# Substitutions in a nanobody against UPF0102 protein RBU49_07370

The starting design was a 117-residue nanobody (VHH) with no well-defined position on its target, the UPF0102 protein RBU49_07370 from an unclassified Clostridium. All structures and binding effects here, however plausible, were computed rather than measured.

Target sequence: MGHYNRKIGSYGEALAESYLKNMGYQILEKNFMCYHKEIDIIAYLPKNNCICFVEVKSRFSNKYGNPSEAVTYKKIINLSSAAKFYISKNKLEKYNFRFDIIEIMFNNMDTDYNLQHIKNAF

Starting nanobody: QVQLQESGGGLVQAGGSLRLSCAASGSLSSFSLLGWYRQAPGKQRELVAVIFGRRIGYADSVKGRFTISRDNAKNTVYLQMDSLRPEDTAVYYCNAFKFAGGAIDYWGQGTQVTVSS

Computed backbone of the complex, before any changes:
């Protein structure tokens, strides 16, 4: 169970990275860690002078069973704290900032997925 | 410059409730992070509740008991604290952080909350 979820998460993050690069983003950080608080992808969009903090959510499409895990209150605390630290540490006050979610839904085949980029998710 | 002033702290029995207010001297509409931290004696300051854009976050220790909210017309952030426990005893600090236009970290002076058993 844990290995399977970790494999899906890692694959989802690689897909999100490729998507963002293809859309004109520059990847600044992957899996940025600050005191056990994590941001999956930090990317820069030059034409908007915008630094984007991206949460990647990966799951299988499932017609039965419980819904996929939602973004928890604890995740919001962690994301906000890590972003604040990153901006302060790197002196990024002159940029625009955005907080996004990339959702990746895998079906029963490893190569088949649906990706949705939700801008300004926060 | 924005100044933050907390109010509503005090002494309360376990199981009781308090509502903290954080009045800002200017507009809060441009801030991406509005939050409440607390610091108990001898402990590190911890973030307990935050409004992060359109999302709200809570520390596990207060989830289901504390509710953060804001009133932009009054430039005020609130923390409703219900089912208080002695371990909630701390100085509570209001915090506002602006990402754009000069990332400035504004803090209030704090308000004491004491929960007796």
């Amino acid at each position: 169970m844990g290995h399977y979820n970790r494999k899906i998460g890692s694959y989802g993050e690689a897909l999100a990275e490729s998507y963002l690069k293809n859309m004109g983003y520059q990847i600044l950080e992957k899996n940025f860690m600050c005191y056990h608080k994590e941001i999956d992808i930090i990317a820069y969009l030059p034409k908007n002078n915008c630094i984007c903090f991206v949460e990647v959510k990966s799951r299988f499409s499932n017609k039965y069973g419980n819904p996929s895990e939602a973004v928890t209150y604890k995740k919001i605390i962690n994301l906000s704290s890590a972003a604040k630290f990153y901006i302060s540490k790197n002196k990024l006050e002159k940029y625009n900032f955005r907080f996004d979610i990339i959702e990746i839904m895998f079906n029963n085949m490893d190569t088949d997925y649906n990706l949705q980029h939700i801008k300004n998710a926060f | 410059q924005v100044q933050l002033q907390e109010s509503g702290g005090g002494l309360v029995q376990a199981g009781g409730s308090l509502r903290l207010s954080c009045a800002a001297s200017g507009s809060l509409s441009s801030f991406s992070l509005l939050g409440w931290y607390r610091q108990a004696p001898g402990k590190q300051r911890e973030l307990v509740a935050v409004i992060f854009g359109r999302r709200i976050g809570y520390a596990d220790s207060v989830k289901g008991r504390f509710t953060i909210s804001r009133d932009n017309a009054k430039n005020t952030v609130y923390l409703q604290m219900d089912s208080l426990r002695p371990e909630d005893t701390a100085v509570y600090y209001c915090n506002a952080f602006k990402f754009a236009g000069g990332a400035i970290d504004y803090w209030g002076q704090g308000t004491q909350v004491t929960v007796s058993s």

Residues are numbered sequentially along each chain, not by an antibody scheme. Each step made substitutions in the template, the best nanobody up to that point.

## The CDR2 and CDR3 loops

Step 1. R55M seemed to diminish predicted affinity. It removed a positive charge from CDR2, but neither version docked reliably, so contacts offered no explanation.

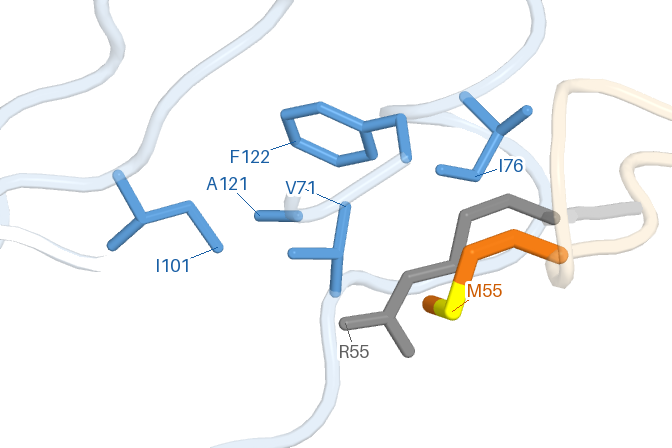
R55M near the target's Ile76, Ala121 and Phe122, with the old side chain gray, the new one orange and target residues blue. These views use one predicted model apiece and draw its polar contacts as dashes; some don't hold up in repeat predictions, and the text doesn't count them.

Step 2. R55K/I56V was classified as affinity-reducing in the prediction. The pair kept the charge and shortened two adjacent CDR2 side chains. The placement stayed uncertain.

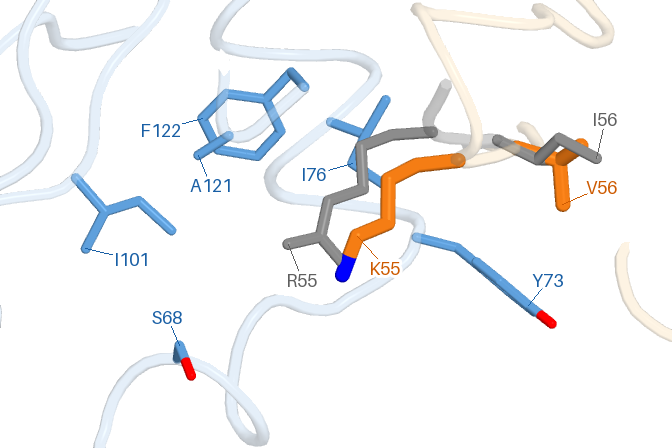
R55K/I56V near the target's Tyr73, Ile76 and Phe122.

Step 3. G57R/F97L looked like a setback for modelled binding. It put a long cation in CDR2 and removed an aromatic ring from CDR3, with no dependable complex to interpret.

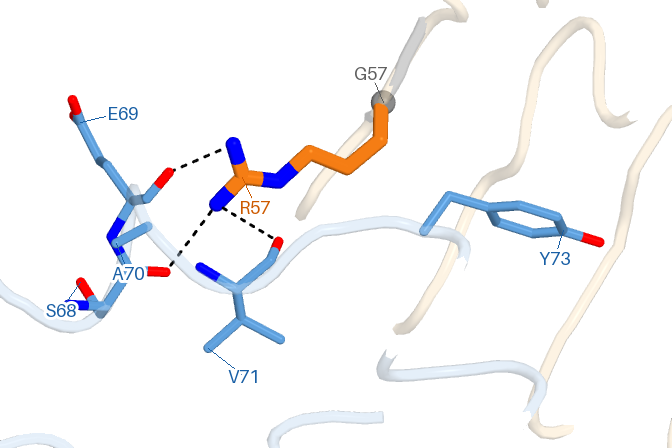
G57R near the target's Glu69, Val71 and Tyr73, with the old binder laid onto the new pose.

Step 4. The A59L/D105I variant might well bind less tightly than the template, by prediction. Extra hydrophobic bulk in CDR2 and CDR3, at the cost of a negative charge, did not settle the nanobody.

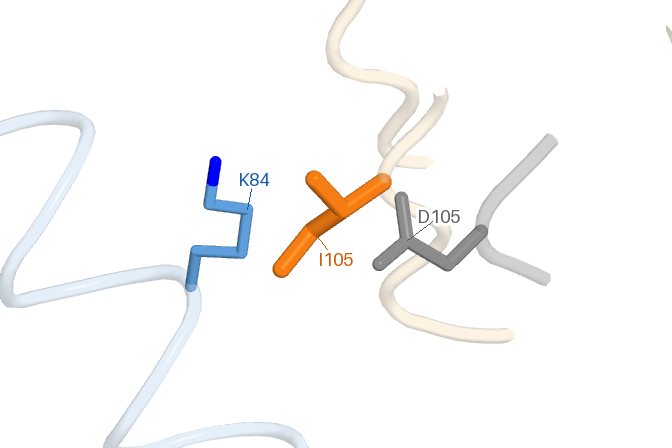
D105I near the target's Lys84.

Step 5. Versus the template, F52R was probably the weaker binder, as computed. A charged side chain replaced a CDR2 ring, and the binding mode remained unresolved.

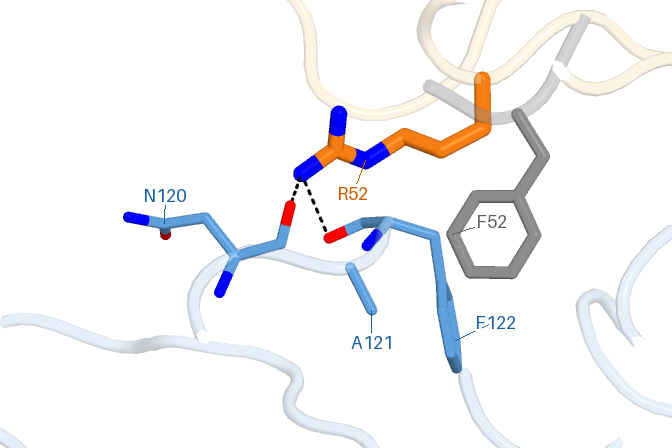
F52R near the target's Asn120, Ala121 and Phe122, with the old binder laid onto the new pose.

Step 6. F97M/D105N seemed to lower predicted affinity. CDR3 lost both a ring and a charge. No trustworthy pose emerged, and the two effects could not be separated.

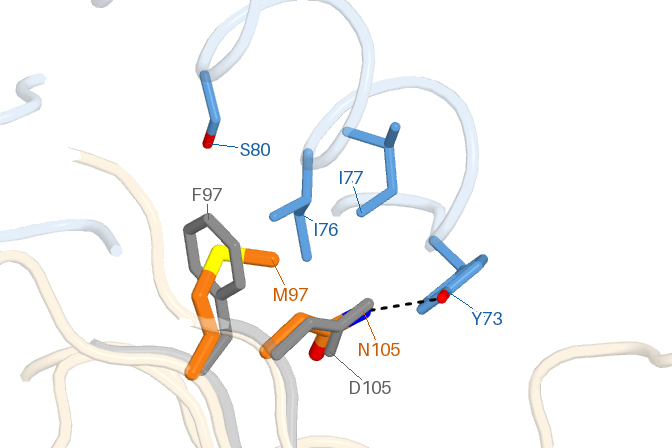
F97M/D105N with the target's Tyr73, Ile76, Ile77 and Ser80, the old binder laid onto the new pose.

Step 7. F52L/A100S was classified as enhancing predicted affinity, and became the template. The nanobody now had a definite position. Its Leu52 in CDR2 nestled against the target's Ile76, Phe99 and Phe122, while its Ser100 in CDR3 made no lasting contact. Leucine may fit this hydrophobic cluster better than a rigid phenylalanine or a charged arginine, although neither substitution was tested alone.

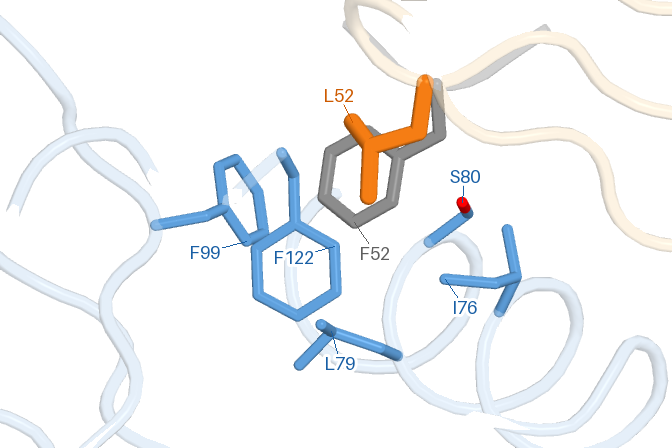
F52L among the target's Ile76, Leu79, Ser80, Phe99 and Phe122.

## CDR1 and the CDR2 arginines

Step 8. L33V/R54I looked like a large step backward for predicted binding. The binder's Leu33 in CDR1 had rested on the target's helical residues Ser80 and Lys84, whereas Arg54 had only grazed target residues 120 to 122. The variant lost its defined pose. Valine may have been too short to reach the helix, but the arginine's removal could also have mattered.

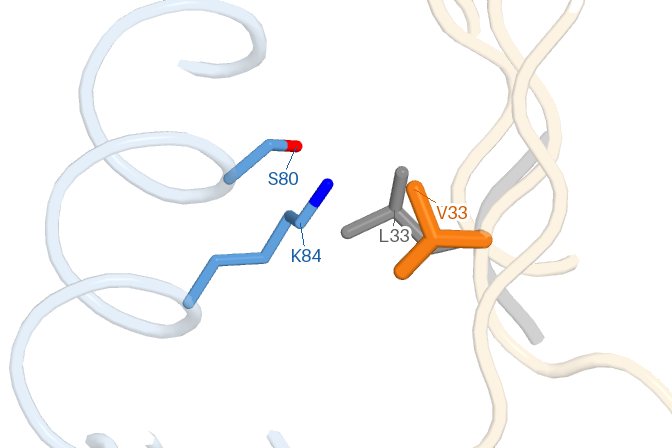
L33V beside the target's Ser80 and Lys84, with the variant laid onto the earlier design's pose.

Step 9. Taken alone, R55F was expected to bind less tightly than the template. The binder's Arg55 had lain against the target's Ile76 and Phe122 and hydrogen-bonded to the backbone of Ala121. Phenylalanine could not supply that bond, which may explain why docking became uncertain in this background.

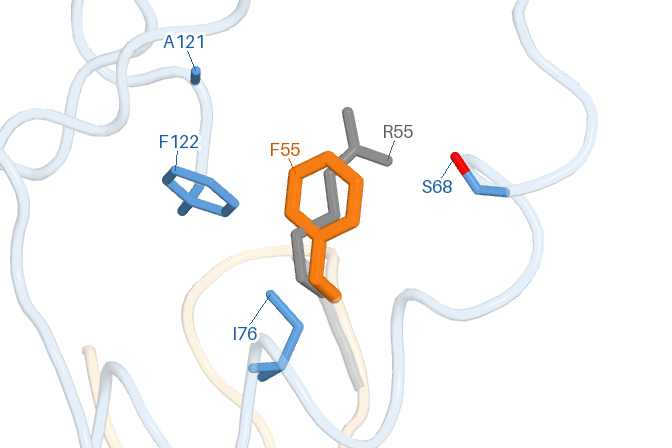
R55F near the target's Ile76, Ala121 and Phe122.

## Binder positions 97, 33 and 55

Step 10. Versus the template, F97M was predicted to be much the stronger binder, and it was carried forward. Methionine touched the target's Lys84 and Ile87, as phenylalanine had, but the surrounding CDR3 contacts changed. The binder's Phe99 gained a backbone-to-backbone hydrogen bond with the target's Phe97, its Gly101 backbone bonded to the target's Asn96, and its Ala103 met the target's Phe97. Two links disappeared: binder Leu33 with target Ser80, and the backbone bond between binder Gly102 and target Glu93.

Flexible methionine plausibly let CDR3 settle along the target's strand. The same substitution had not helped in step 6, where it came with D105N in a nanobody that lacked a defined position.

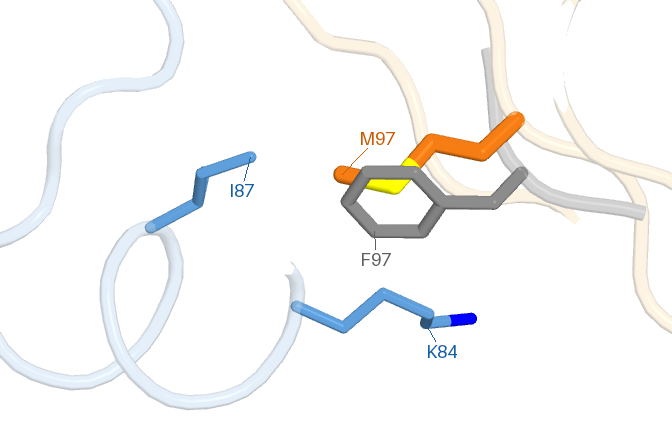
F97M beside the target's Lys84 and Ile87.

Step 11. L33F seemed to leave predicted affinity intact, and the template was kept. The binder's Leu33 now touched only the target's Lys84, while the larger ring reached Ser80 as well. Binder Leu52 and Ile56 also picked up target Ile76 and Tyr73, respectively. The extra contacts brought no evident benefit.

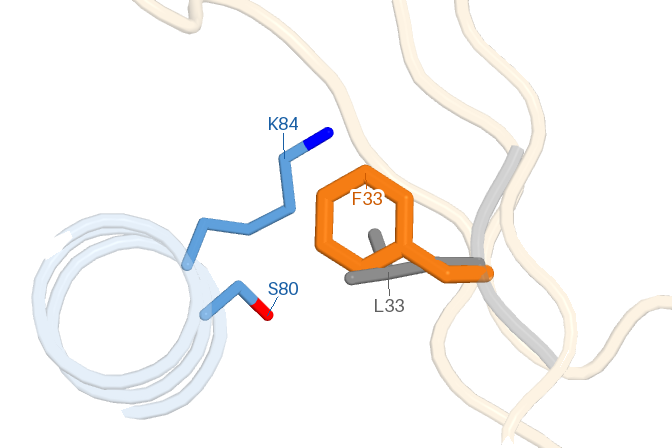
L33F beside the target's Ser80 and Lys84.

Step 12. L33F/R55F was classified as affinity-neutral in the prediction, so the template stood. The binder's Phe33 again spanned the target's Ser80 and Lys84. Its Phe55 kept the arginine's contacts with target Ile76 and Phe122 and added Val71. Unlike in step 9, this template's Arg55 showed no hydrogen bond to Ala121, so the ring may have had only packing to replace.

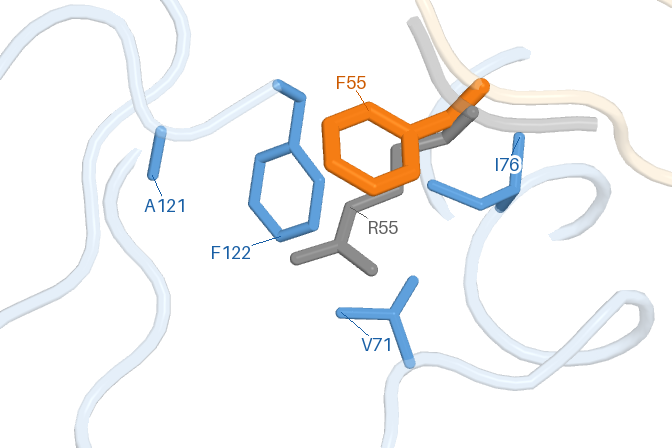
R55F among the target's Val71, Ile76, Ala121 and Phe122.

## The backbone pairings at binder positions 58 and 103

Step 13. Y58R looked like a step backward for computed affinity. The binder's Tyr58 in CDR2 had both leaned on the target's Tyr73 and shared a backbone hydrogen bond with it. Arginine kept the contact but lost the bond. Binder Lys63 also left Tyr73, although Ile56 reached it. The tyrosine ring may have helped hold the two backbones in register.

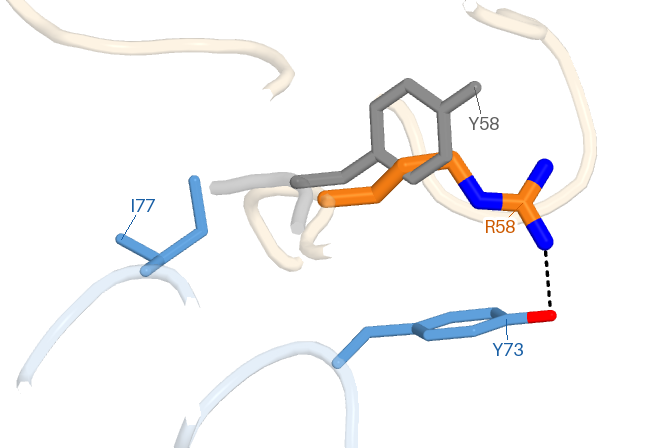
Y58R beside the target's Tyr73 and Ile77.

Step 14. By prediction, L33F/A103S might well bind more tightly than the template, which it replaced. The binder's Phe33 covered the target's Ser80 and Lys84. In CDR3, Ser103 kept alanine's backbone bond with target Glu93 and its contact with target Phe97, but no longer packed against Glu93. Binder Gln44 gained a hydrogen bond to target Tyr35, while binder Leu47 and Ile56 reached target Ser80 and Tyr73, respectively.

Since L33F alone had been neutral, the gain pointed to A103S, at least alongside Phe33. The serine hydroxyl showed no bond to the target, so its effect may have been indirect.

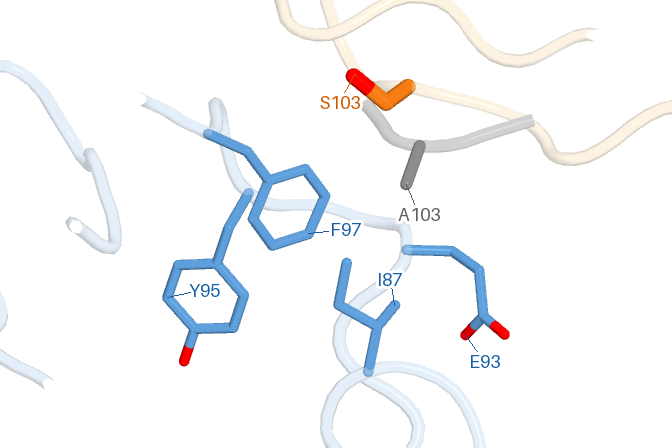
A103S near the target's Ile87, Glu93, Tyr95 and Phe97.

## CDR2 positions 52 to 56 and their partners

Step 15. Versus the template, G53K/I56A was probably a far weaker binder, as modelled. The binder's Gly53 had hardly met the target's Phe122. Lysine formed a backbone bond with it, and neighboring Arg54 bonded to the backbones of target Asn120 and Phe122. However, Ala56 only brushed target Tyr73, where isoleucine had packed. Binder Gln44, Leu47 and Met97 also lost target Tyr35, Ser80 and Phe97, respectively. New bonds at the target's C-terminal end apparently could not offset the losses elsewhere.

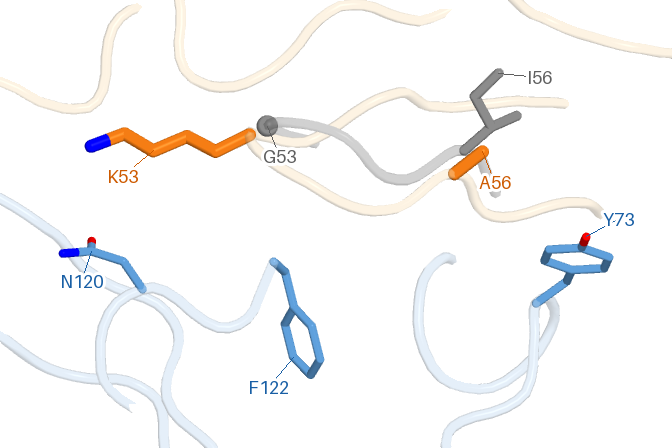
G53K/I56A near the target's Tyr73, Asn120 and Phe122.

Step 16. F33Y/L52M seemed to diminish predicted affinity sharply. The binder's Tyr33 retained the target's Ser80 and Lys84, and its Met52 kept all of leucine's partners and added Ser80. Meanwhile, binder Leu47 and Val50 lost Ser80, and Ile56 lost target Tyr73. The added hydroxyl or the longer methionine may have pushed neighbors off the helix, but neither could be singled out.

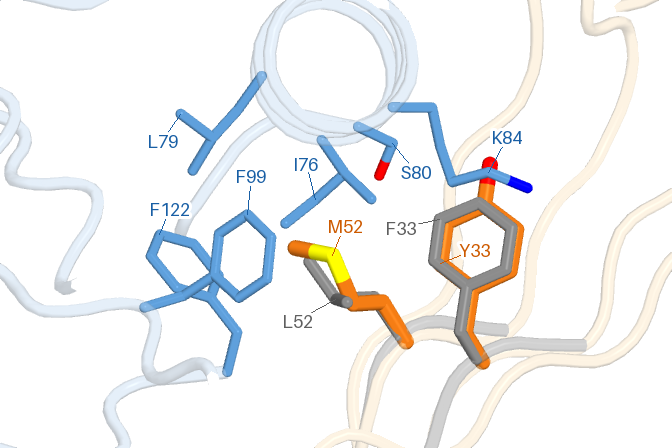
F33Y/L52M among the target's Ile76, Ser80, Lys84, Phe99 and Phe122.

Step 17. G53N/M97F was classified as reducing predicted affinity. The binder's Asn53 packed against the target's Phe122 and bonded to its backbone, which glycine had not done. The restored ring at binder position 97 touched target Lys84 and Ile87, whereas methionine in this template touched Ile87 and the target's Phe97. Binder Gln44 lost its bond to target Tyr35, and binder Leu47 and Val50 left target Ser80. The result agreed with step 10's preference for methionine, though G53N may have contributed.

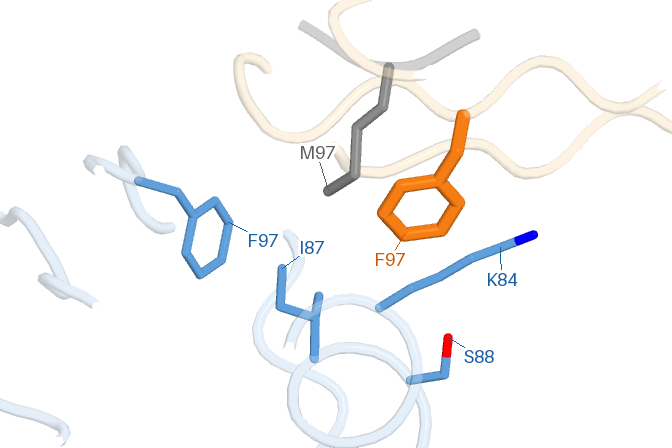
M97F near the target's Lys84, Ile87, Ser88 and Phe97.

## The complete interface

The best design was the template from step 14, carrying L33F/F52L/F97M/A100S/A103S. It was predicted to bind far better than the start, with moderate confidence in its interface.

Final nanobody: QVQLQESGGGLVQAGGSLRLSCAASGSLSSFSFLGWYRQAPGKQRELVAVILGRRIGYADSVKGRFTISRDNAKNTVYLQMDSLRPEDTAVYYCNAMKFSGGSIDYWGQGTQVTVSS

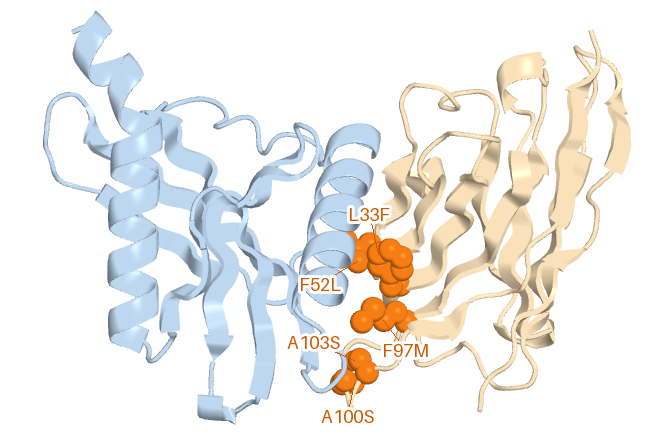
The final complex, with the target pale blue, the binder pale orange and the side chains that differ from the start as orange spheres.

The predictions favored hydrophobic side chains of the right size along the target's helix from Tyr73 to Ile87. On the binder, these were leucine at 52 for the target's Ile76, Phe99 and Phe122, leucine or phenylalanine at 33 near Ser80 and Lys84, and flexible methionine at 97 beside Ile87. Binder Ile56 and Tyr58 covered target Tyr73, while Leu47 and Val50 covered Ile77 and Ser80. Position 55 accepted arginine or, in one background, phenylalanine.

Polar contacts completed the model. The backbones of binder Phe99, Gly101 and Ser103 bonded to target Phe97, Asn96 and Glu93, with serine preferred at 103 alongside Phe33. Binder Asp60 and Asp105 formed salt bridges with target Lys74 and Lys84, binder Asn95 also bonded to Lys84, and binder Gln44 bonded to target Tyr35.

The predictions disfavored phenylalanine at binder position 97 in the docked designs, and arginine at 52 or 58. With less certainty, because the substitutions came in pairs, they also argued against shrinking 33 or 56, replacing Gly53 or Asp105, and combining Tyr33 with Met52. Added contacts were a poor guide when they came at the expense of packing along the target's helix.